Ranking substitutions in a minibinder against a GIY-YIG domain

A surface made of exposed aliphatic side chains and open backbone groups poses two chemical problems at once: a binder must cover the greasy parts closely while replacing the hydrogen bonds that the backbone would otherwise make with water. The site considered here, formed mainly by a strand and a helix of a GIY-YIG domain-containing protein from Alphaproteobacteria, was such a surface. Nothing was measured in an assay; all structures and effects on binding were computed.

Target sequence: MSDALQKCDAPQDACFVYVLGCLHKGRTTTYVGWTNDVARRLARHNAGTGARSTRGRTWVLLHVETFATRNEAMSREWHLKRDRAFRKLLAQGVAALA

Starting minibinder, 84 residues: QTEAERRARAEALIRAITELFAKLAAGLREVARRHGPPDLSEAEREAKVRRVLRFYAEAKVRSQPLLLPEEKAELRRRFERIIQ

Each variant was made from, and compared with, the best design so far, called the baseline.

F55K replaced Phe55, which lay in the binder's second helix against target Leu89 and Leu90. The binder bearing F55K was predicted to underperform the baseline. Lys55 made no lasting contact, and binder Pro65 lost touch with target Phe67. A flexible, charged side chain was probably a poor cover for two leucines.

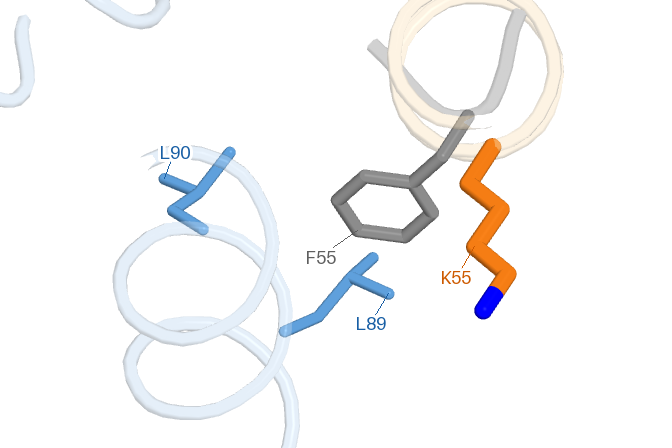
F55K is shown with the old side chain in gray, the new one in orange and target Leu89 and Leu90 in blue. Only one of the repeated predictions is pictured each time, with dashes for its possible hydrogen bonds; the text goes by what most predictions agree on, which may be fewer bonds.

K48V changed Lys48, a second-helix residue that hydrogen-bonded to the backbone of target Ala96. The substitution compromised predicted affinity, and the binder could not be placed with confidence. Valine's side chain cannot donate a hydrogen bond and suits a helix less well than lysine's, so either effect may have contributed.

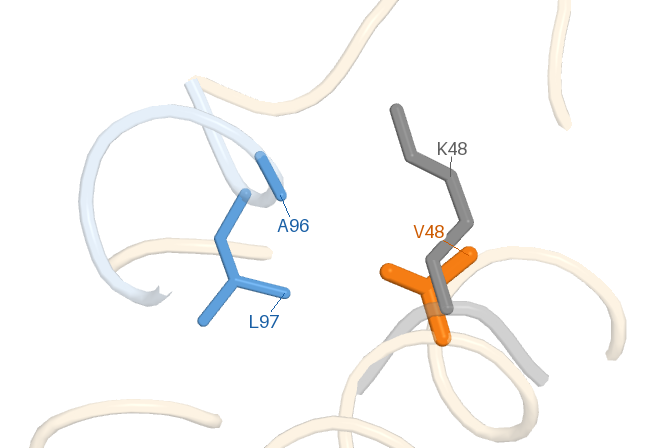
K48V is shown beside target Ala96 and Leu97.

V31N+A32I+G36I altered the end of the first helix and the following loop. All three original residues grazed target Leu97; Val31 also brushed target Leu23, Val60 and Val94, and Gly36 brushed target Ala98. With these substitutions in place, the modelled binder fell far below the baseline. No reliable pose emerged. Crowding near Leu97 was plausible, but the three effects could not be separated.

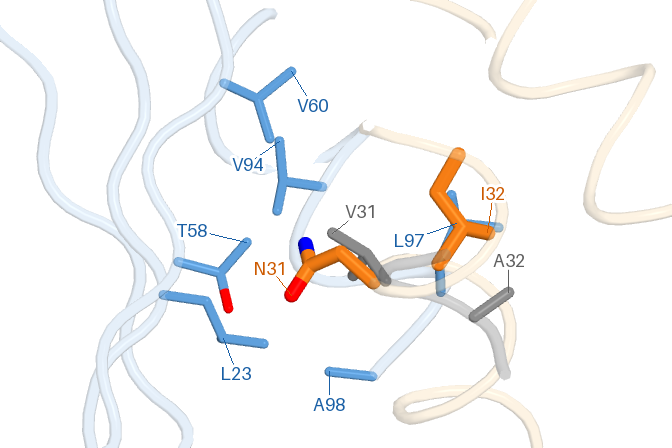
V31N and A32I are overlaid on the earlier pose near target Leu23, Val60, Val94 and Leu97.

F55G removed the binder's ring from target Leu89 and Leu90 altogether. This variant's computed affinity sank far below the baseline, and its placement was uncertain. Like lysine, glycine gave up the aromatic cover, and it probably loosened the second helix as well.

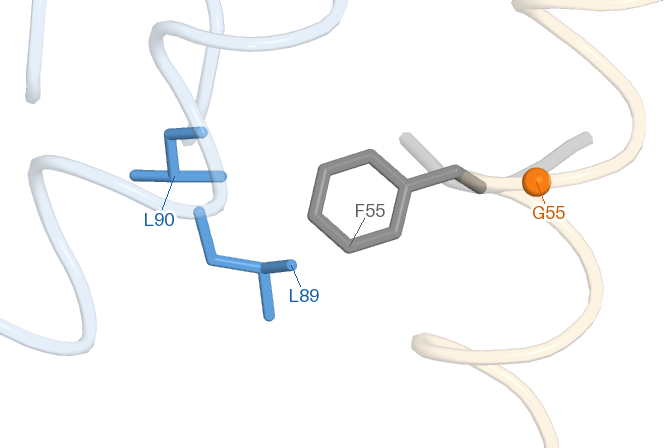
F55G is shown beside target Leu89 and Leu90.

Y56W+Q64K+P65Y changed the second helix and the loop after it. Binder Tyr56 had rested on target Leu62, Leu90 and Gly93 and hydrogen-bonded to the backbone of Leu90 and Val94. In the loop, Gln64 had hydrogen-bonded to target Val64 and Thr66, while Pro65 touched target Phe67. The variant lost a great deal of predicted affinity and had no dependable pose. Disrupting both sets of hydrogen bonds was a likely cause, though no substitution was isolated.

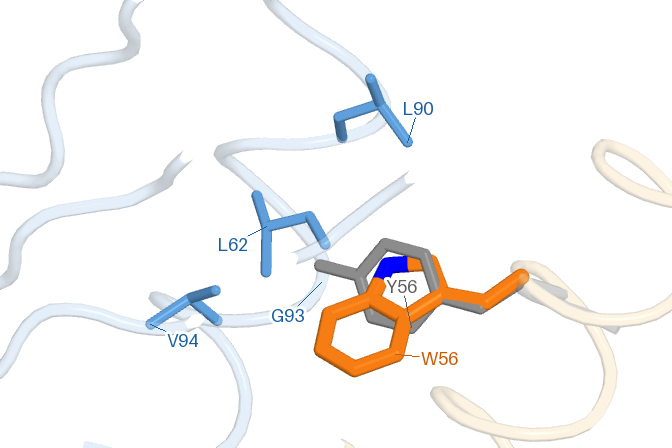
Y56W is overlaid on the earlier pose among target Leu62, Leu90, Gly93 and Val94.

V52L lengthened Val52, which sat in the second helix against target Gly93 and Leu97. The binder bearing V52L underperformed the baseline in the prediction, and its position was unresolved. Glycine lets a neighbouring helix approach closely, so even one extra carbon may have been hard to accommodate.

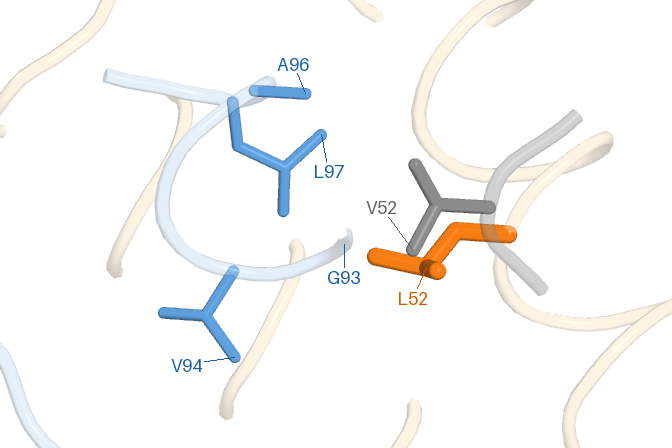
V52L is shown near target Gly93, Val94, Ala96 and Leu97.

L13T replaced first-helix Leu13, which only skimmed target Ala14, Phe16 and Thr66. The substitution boosted predicted affinity and entered the baseline. Thr13 had no steady contact, but the binder shifted: its Leu28, Glu30 and Val31 met target Val60, Thr58 and Leu23, respectively, while its Leu24, His35 and Val49 left target Leu62, Ala98 and Leu97. The benefit may have come from this repositioning.

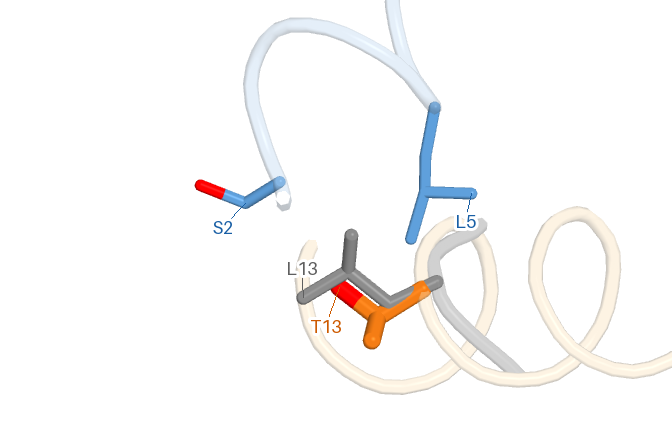
L13T is shown near target Ser2 and Leu5, with the old binder overlaid on the new pose.

I17L exchanged first-helix Ile17, which had no stable target contact, for its isomer. With I17L in place, the binder was predicted to roughly match the baseline, and the substitution was not kept. Leu17 likewise found no partner. Binder Leu20 and Tyr56 picked up target Val64 and Leu90, and binder Glu30 left target Thr58, with no evident net effect.

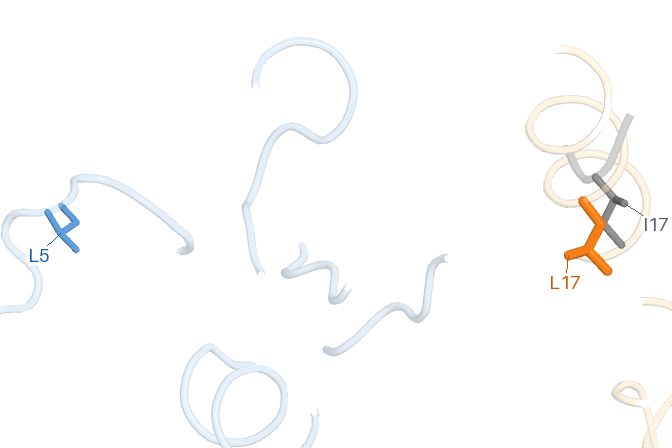
I17L is shown near target Leu5.

L28F+A32G+V52R changed residues from both helices that converged on target Leu97; Leu28 also touched target Val60, and Val52 target Gly93. The variant's expected affinity dropped far below the baseline, with no trustworthy pose. Arginine may have put bulk and charge where even leucine was unfavorable, although the other substitutions could also have hurt.

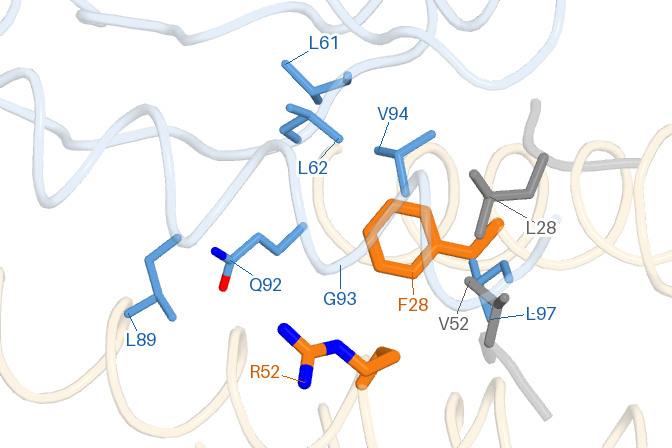
L28F and V52R are shown near target Leu61, Leu62, Gly93 and Leu97.

A12R replaced Ala12, a first-helix residue without steady target contact. The variant lost predicted affinity. Arg12 did not engage the target either, yet the pose moved. Binder Leu24 and Tyr56 gained target Leu62 and Leu90, while binder Glu30 and Val31 left target Thr58 and binder Phe55 left target Gln92. These exchanges did not clearly explain the loss.

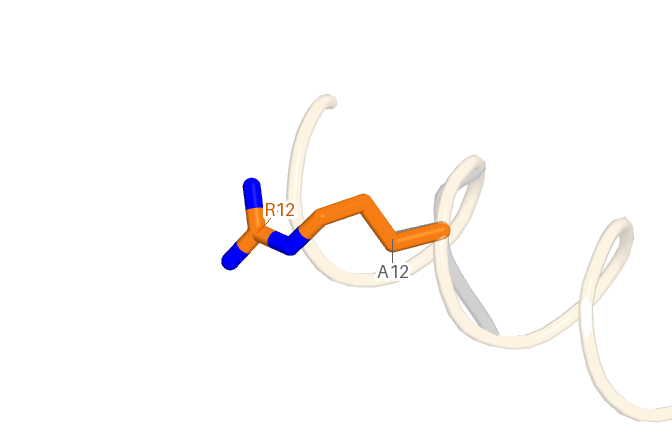
A12R is shown with the old binder overlaid on the new pose and no target residue close enough to draw.

T13Y+E19H+A32N altered three first-helix residues, of which only Ala32 held a steady contact, with target Leu97. The binder bearing them was predicted to underperform the baseline by a wide margin and could not be reliably positioned. A polar amide beside leucine was one possible cause, but it was not tested alone.

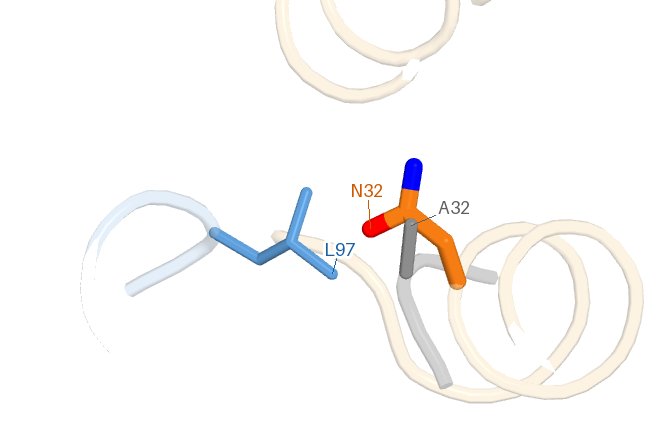
A32N is overlaid on the earlier pose beside target Leu97.

A32F put a ring on the small binder side chain that met target Leu97. The substitution severely compromised modelled affinity and left the pose uncertain. This single change suggested that there was little spare room here, consistent with the earlier combinations containing isoleucine or asparagine.

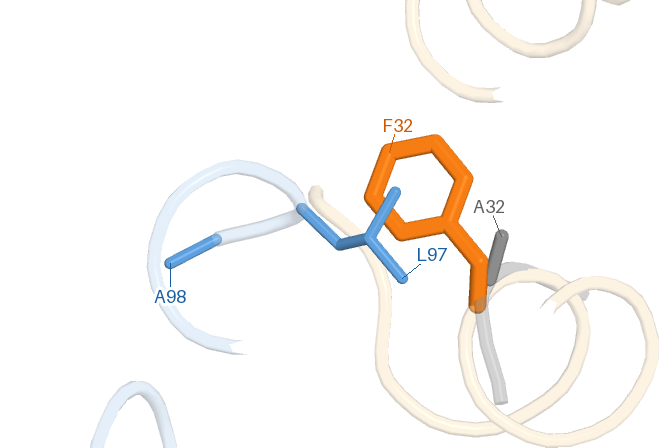
A32F is overlaid on the earlier pose beside target Leu97 and Ala98.

I17Y+L24K+V31R ran along the first helix, where Ile17 had no steady partner, Leu24 touched target Val60, and Val31 lay against target Leu23, Thr58 and Leu97. With all three in place, the binder was computed to fare far worse than the baseline. No convincing pose was found. Two positive charges facing mostly nonpolar surface offered a likely explanation, though the tyrosine could have contributed.

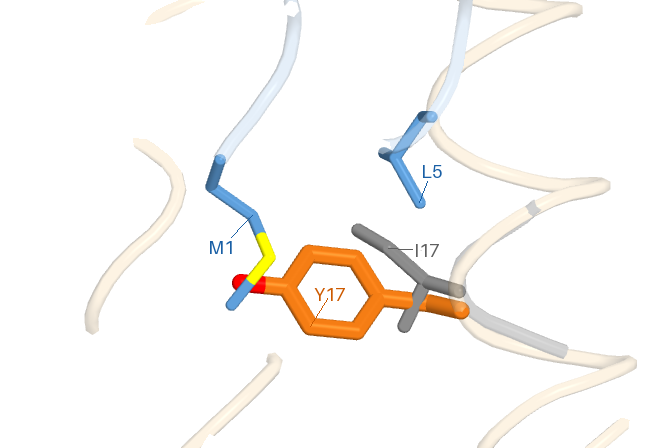
I17Y is overlaid on the earlier pose near target Met1 and Leu5.

Y56M replaced binder Tyr56, which in this baseline touched target Leu62 and Gly93 and hydrogen-bonded to the backbone of Leu90, Gly93 and Val94. The variant's predicted affinity sank far below the baseline. Met56 touched only target Leu90, and the binder shifted, bringing its Leu20 onto target Val38, Leu61 and Val64 while losing contacts with Val60 and Thr58. The new nonpolar contacts apparently could not make up for the ring and its hydroxyl.

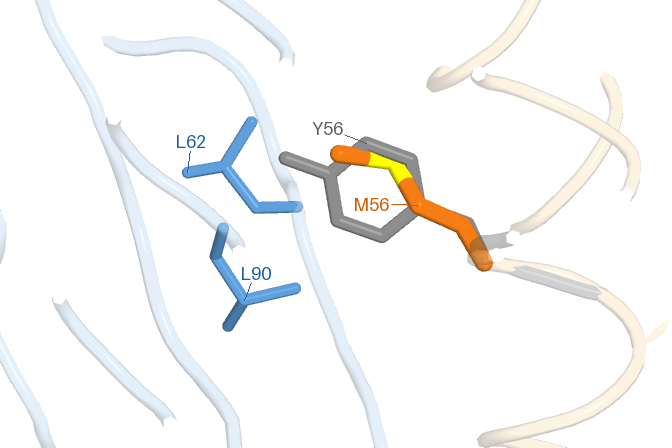
Y56M is shown near target Leu62 and Leu90, with the old binder overlaid on the new pose.

V52W placed the largest side chain where binder Val52 met target Gly93 and Leu97. The variant lost much of its computed affinity and had no well-defined pose. Since leucine had carried a smaller penalty, the results suggested a tight space in which the cost grew with size.

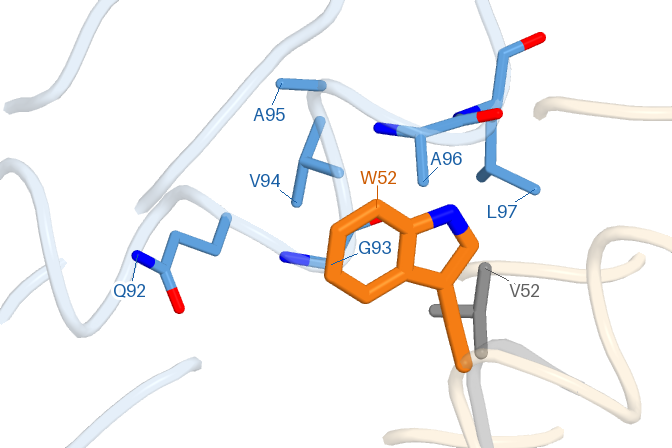
V52W is overlaid on the earlier pose beside target Gln92 through Leu97.

L24A trimmed first-helix Leu24, which rested on target Val60. The substitution greatly boosted predicted affinity and joined L13T in the baseline. In a shifted pose, Ala24 met target Leu61, binder Leu20 reached target Val38 and Leu61, and binder Thr13 reached target Thr66. Binder Glu30 and Val31 left target Thr58, and Val31 also left target Leu23. The smaller side chain probably let the helix settle closer to the target strand.

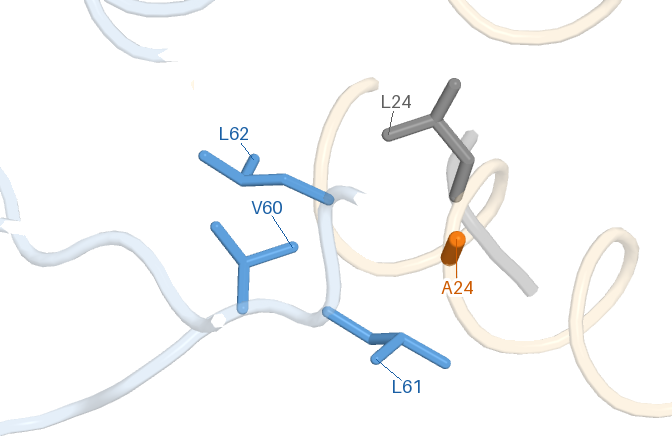
L24A is shown beside target Val60, Leu61 and Leu62.

A32F+F55Y+Y56L changed binder Ala32, on target Leu97; binder Phe55, on target Leu89 and Leu90; and binder Tyr56, which touched target Leu62, Leu90 and Gly93 and hydrogen-bonded to the target helix's backbone. The binder bearing this set was predicted to underperform the baseline severely, and its placement was unreliable. A32F and the loss of tyrosine had each been costly on the previous baseline, so both were suspects; the effect of F55Y remained unknown.

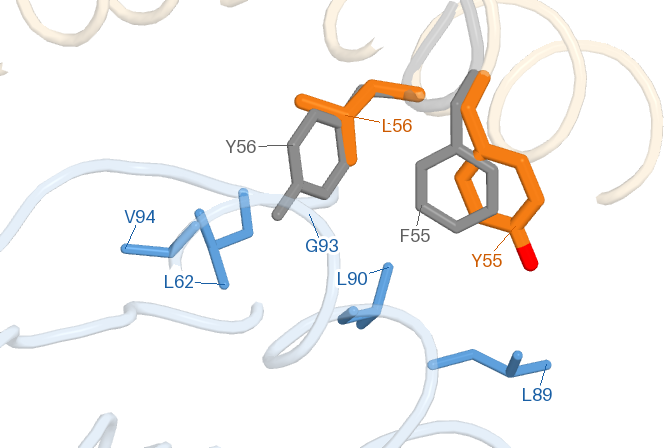
Y56L and F55Y are overlaid on the earlier pose near target Leu62, Leu89, Leu90 and Gly93.

I17L+K60N+P65V spanned both helices and a loop. Binder Ile17 now touched target Val64, binder Lys60 hydrogen-bonded to the backbone of target Leu62 and lay against His63 and Val64, and binder Pro65 met target Phe67. With these substitutions in place, the binder was predicted to outperform the baseline, and all three were kept. Leu17 and Val65 retained the old partners, Asn60 only grazed target His63 and Val64, and binder Lys48 gained target Leu97. These contacts did not readily explain the gain. I17L had been neutral alone, but in a different pose, so no single substitution could be credited.

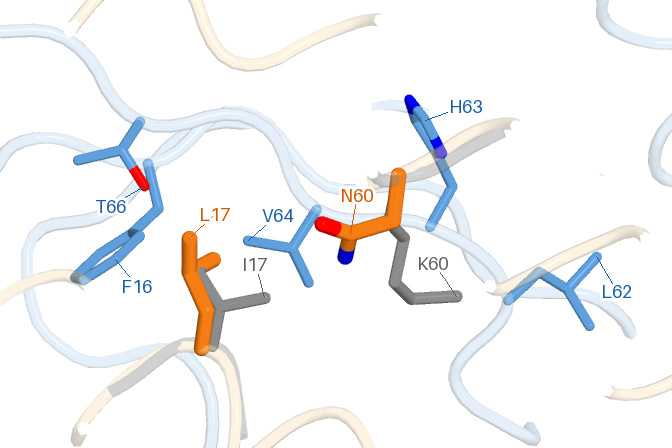
K60N and I17L are shown near target Phe16, Leu62, His63, Val64 and Thr66.

The best design overall carried L13T+I17L+L24A+K60N+P65V. It ranked far above the start in predicted binding, with a confidently modelled interface.

Final sequence: QTEAERRARAEATIRALTELFAKAAAGLREVARRHGPPDLSEAEREAKVRRVLRFYAEANVRSQVLLLPEEKAELRRRFERIIQ

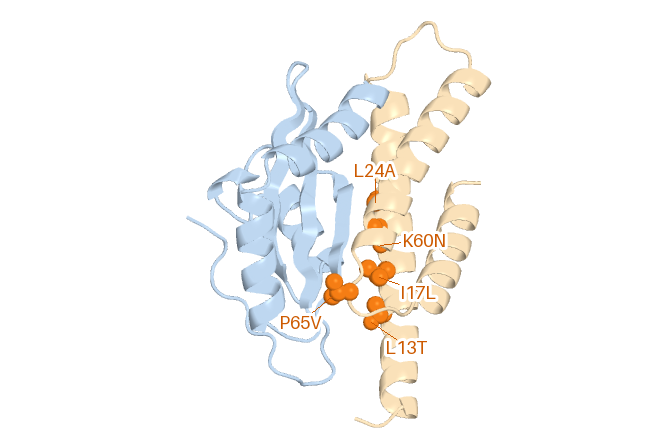
The final complex is shown with the target in pale blue, the binder in pale orange and side chains that differ from the start as orange spheres.

Against the target helix, the predictions favored two aromatic binder residues: Phe55 to cover target Leu89 and Leu90, and Tyr56 to combine packing with hydrogen bonds to the backbone. Around target Gly93 and Leu97, they favored compact nonpolar side chains, binder Val52 and Ala32, with Leu28 alongside. Lysine was preferred to valine at binder position 48.

Along the target strand, the favored design had a small Ala24 against target Leu61, aliphatic residues at positions 17 and 20 over target Val64, and threonine at position 13. Its loop supplied hydrogen bonds from Gln64 to target Val64 and Thr66, and nonpolar cover from Val65 and Leu66 for target Phe67, although none of these loop positions was tested alone. The hydrogen bond from binder Lys60 appeared dispensable, at least in combination.

The predictions argued against adding bulk at binder positions 32 and 52, removing the rings at 55 and 56, placing arginine at 12 and, less certainly, introducing charge on the first helix's nonpolar face.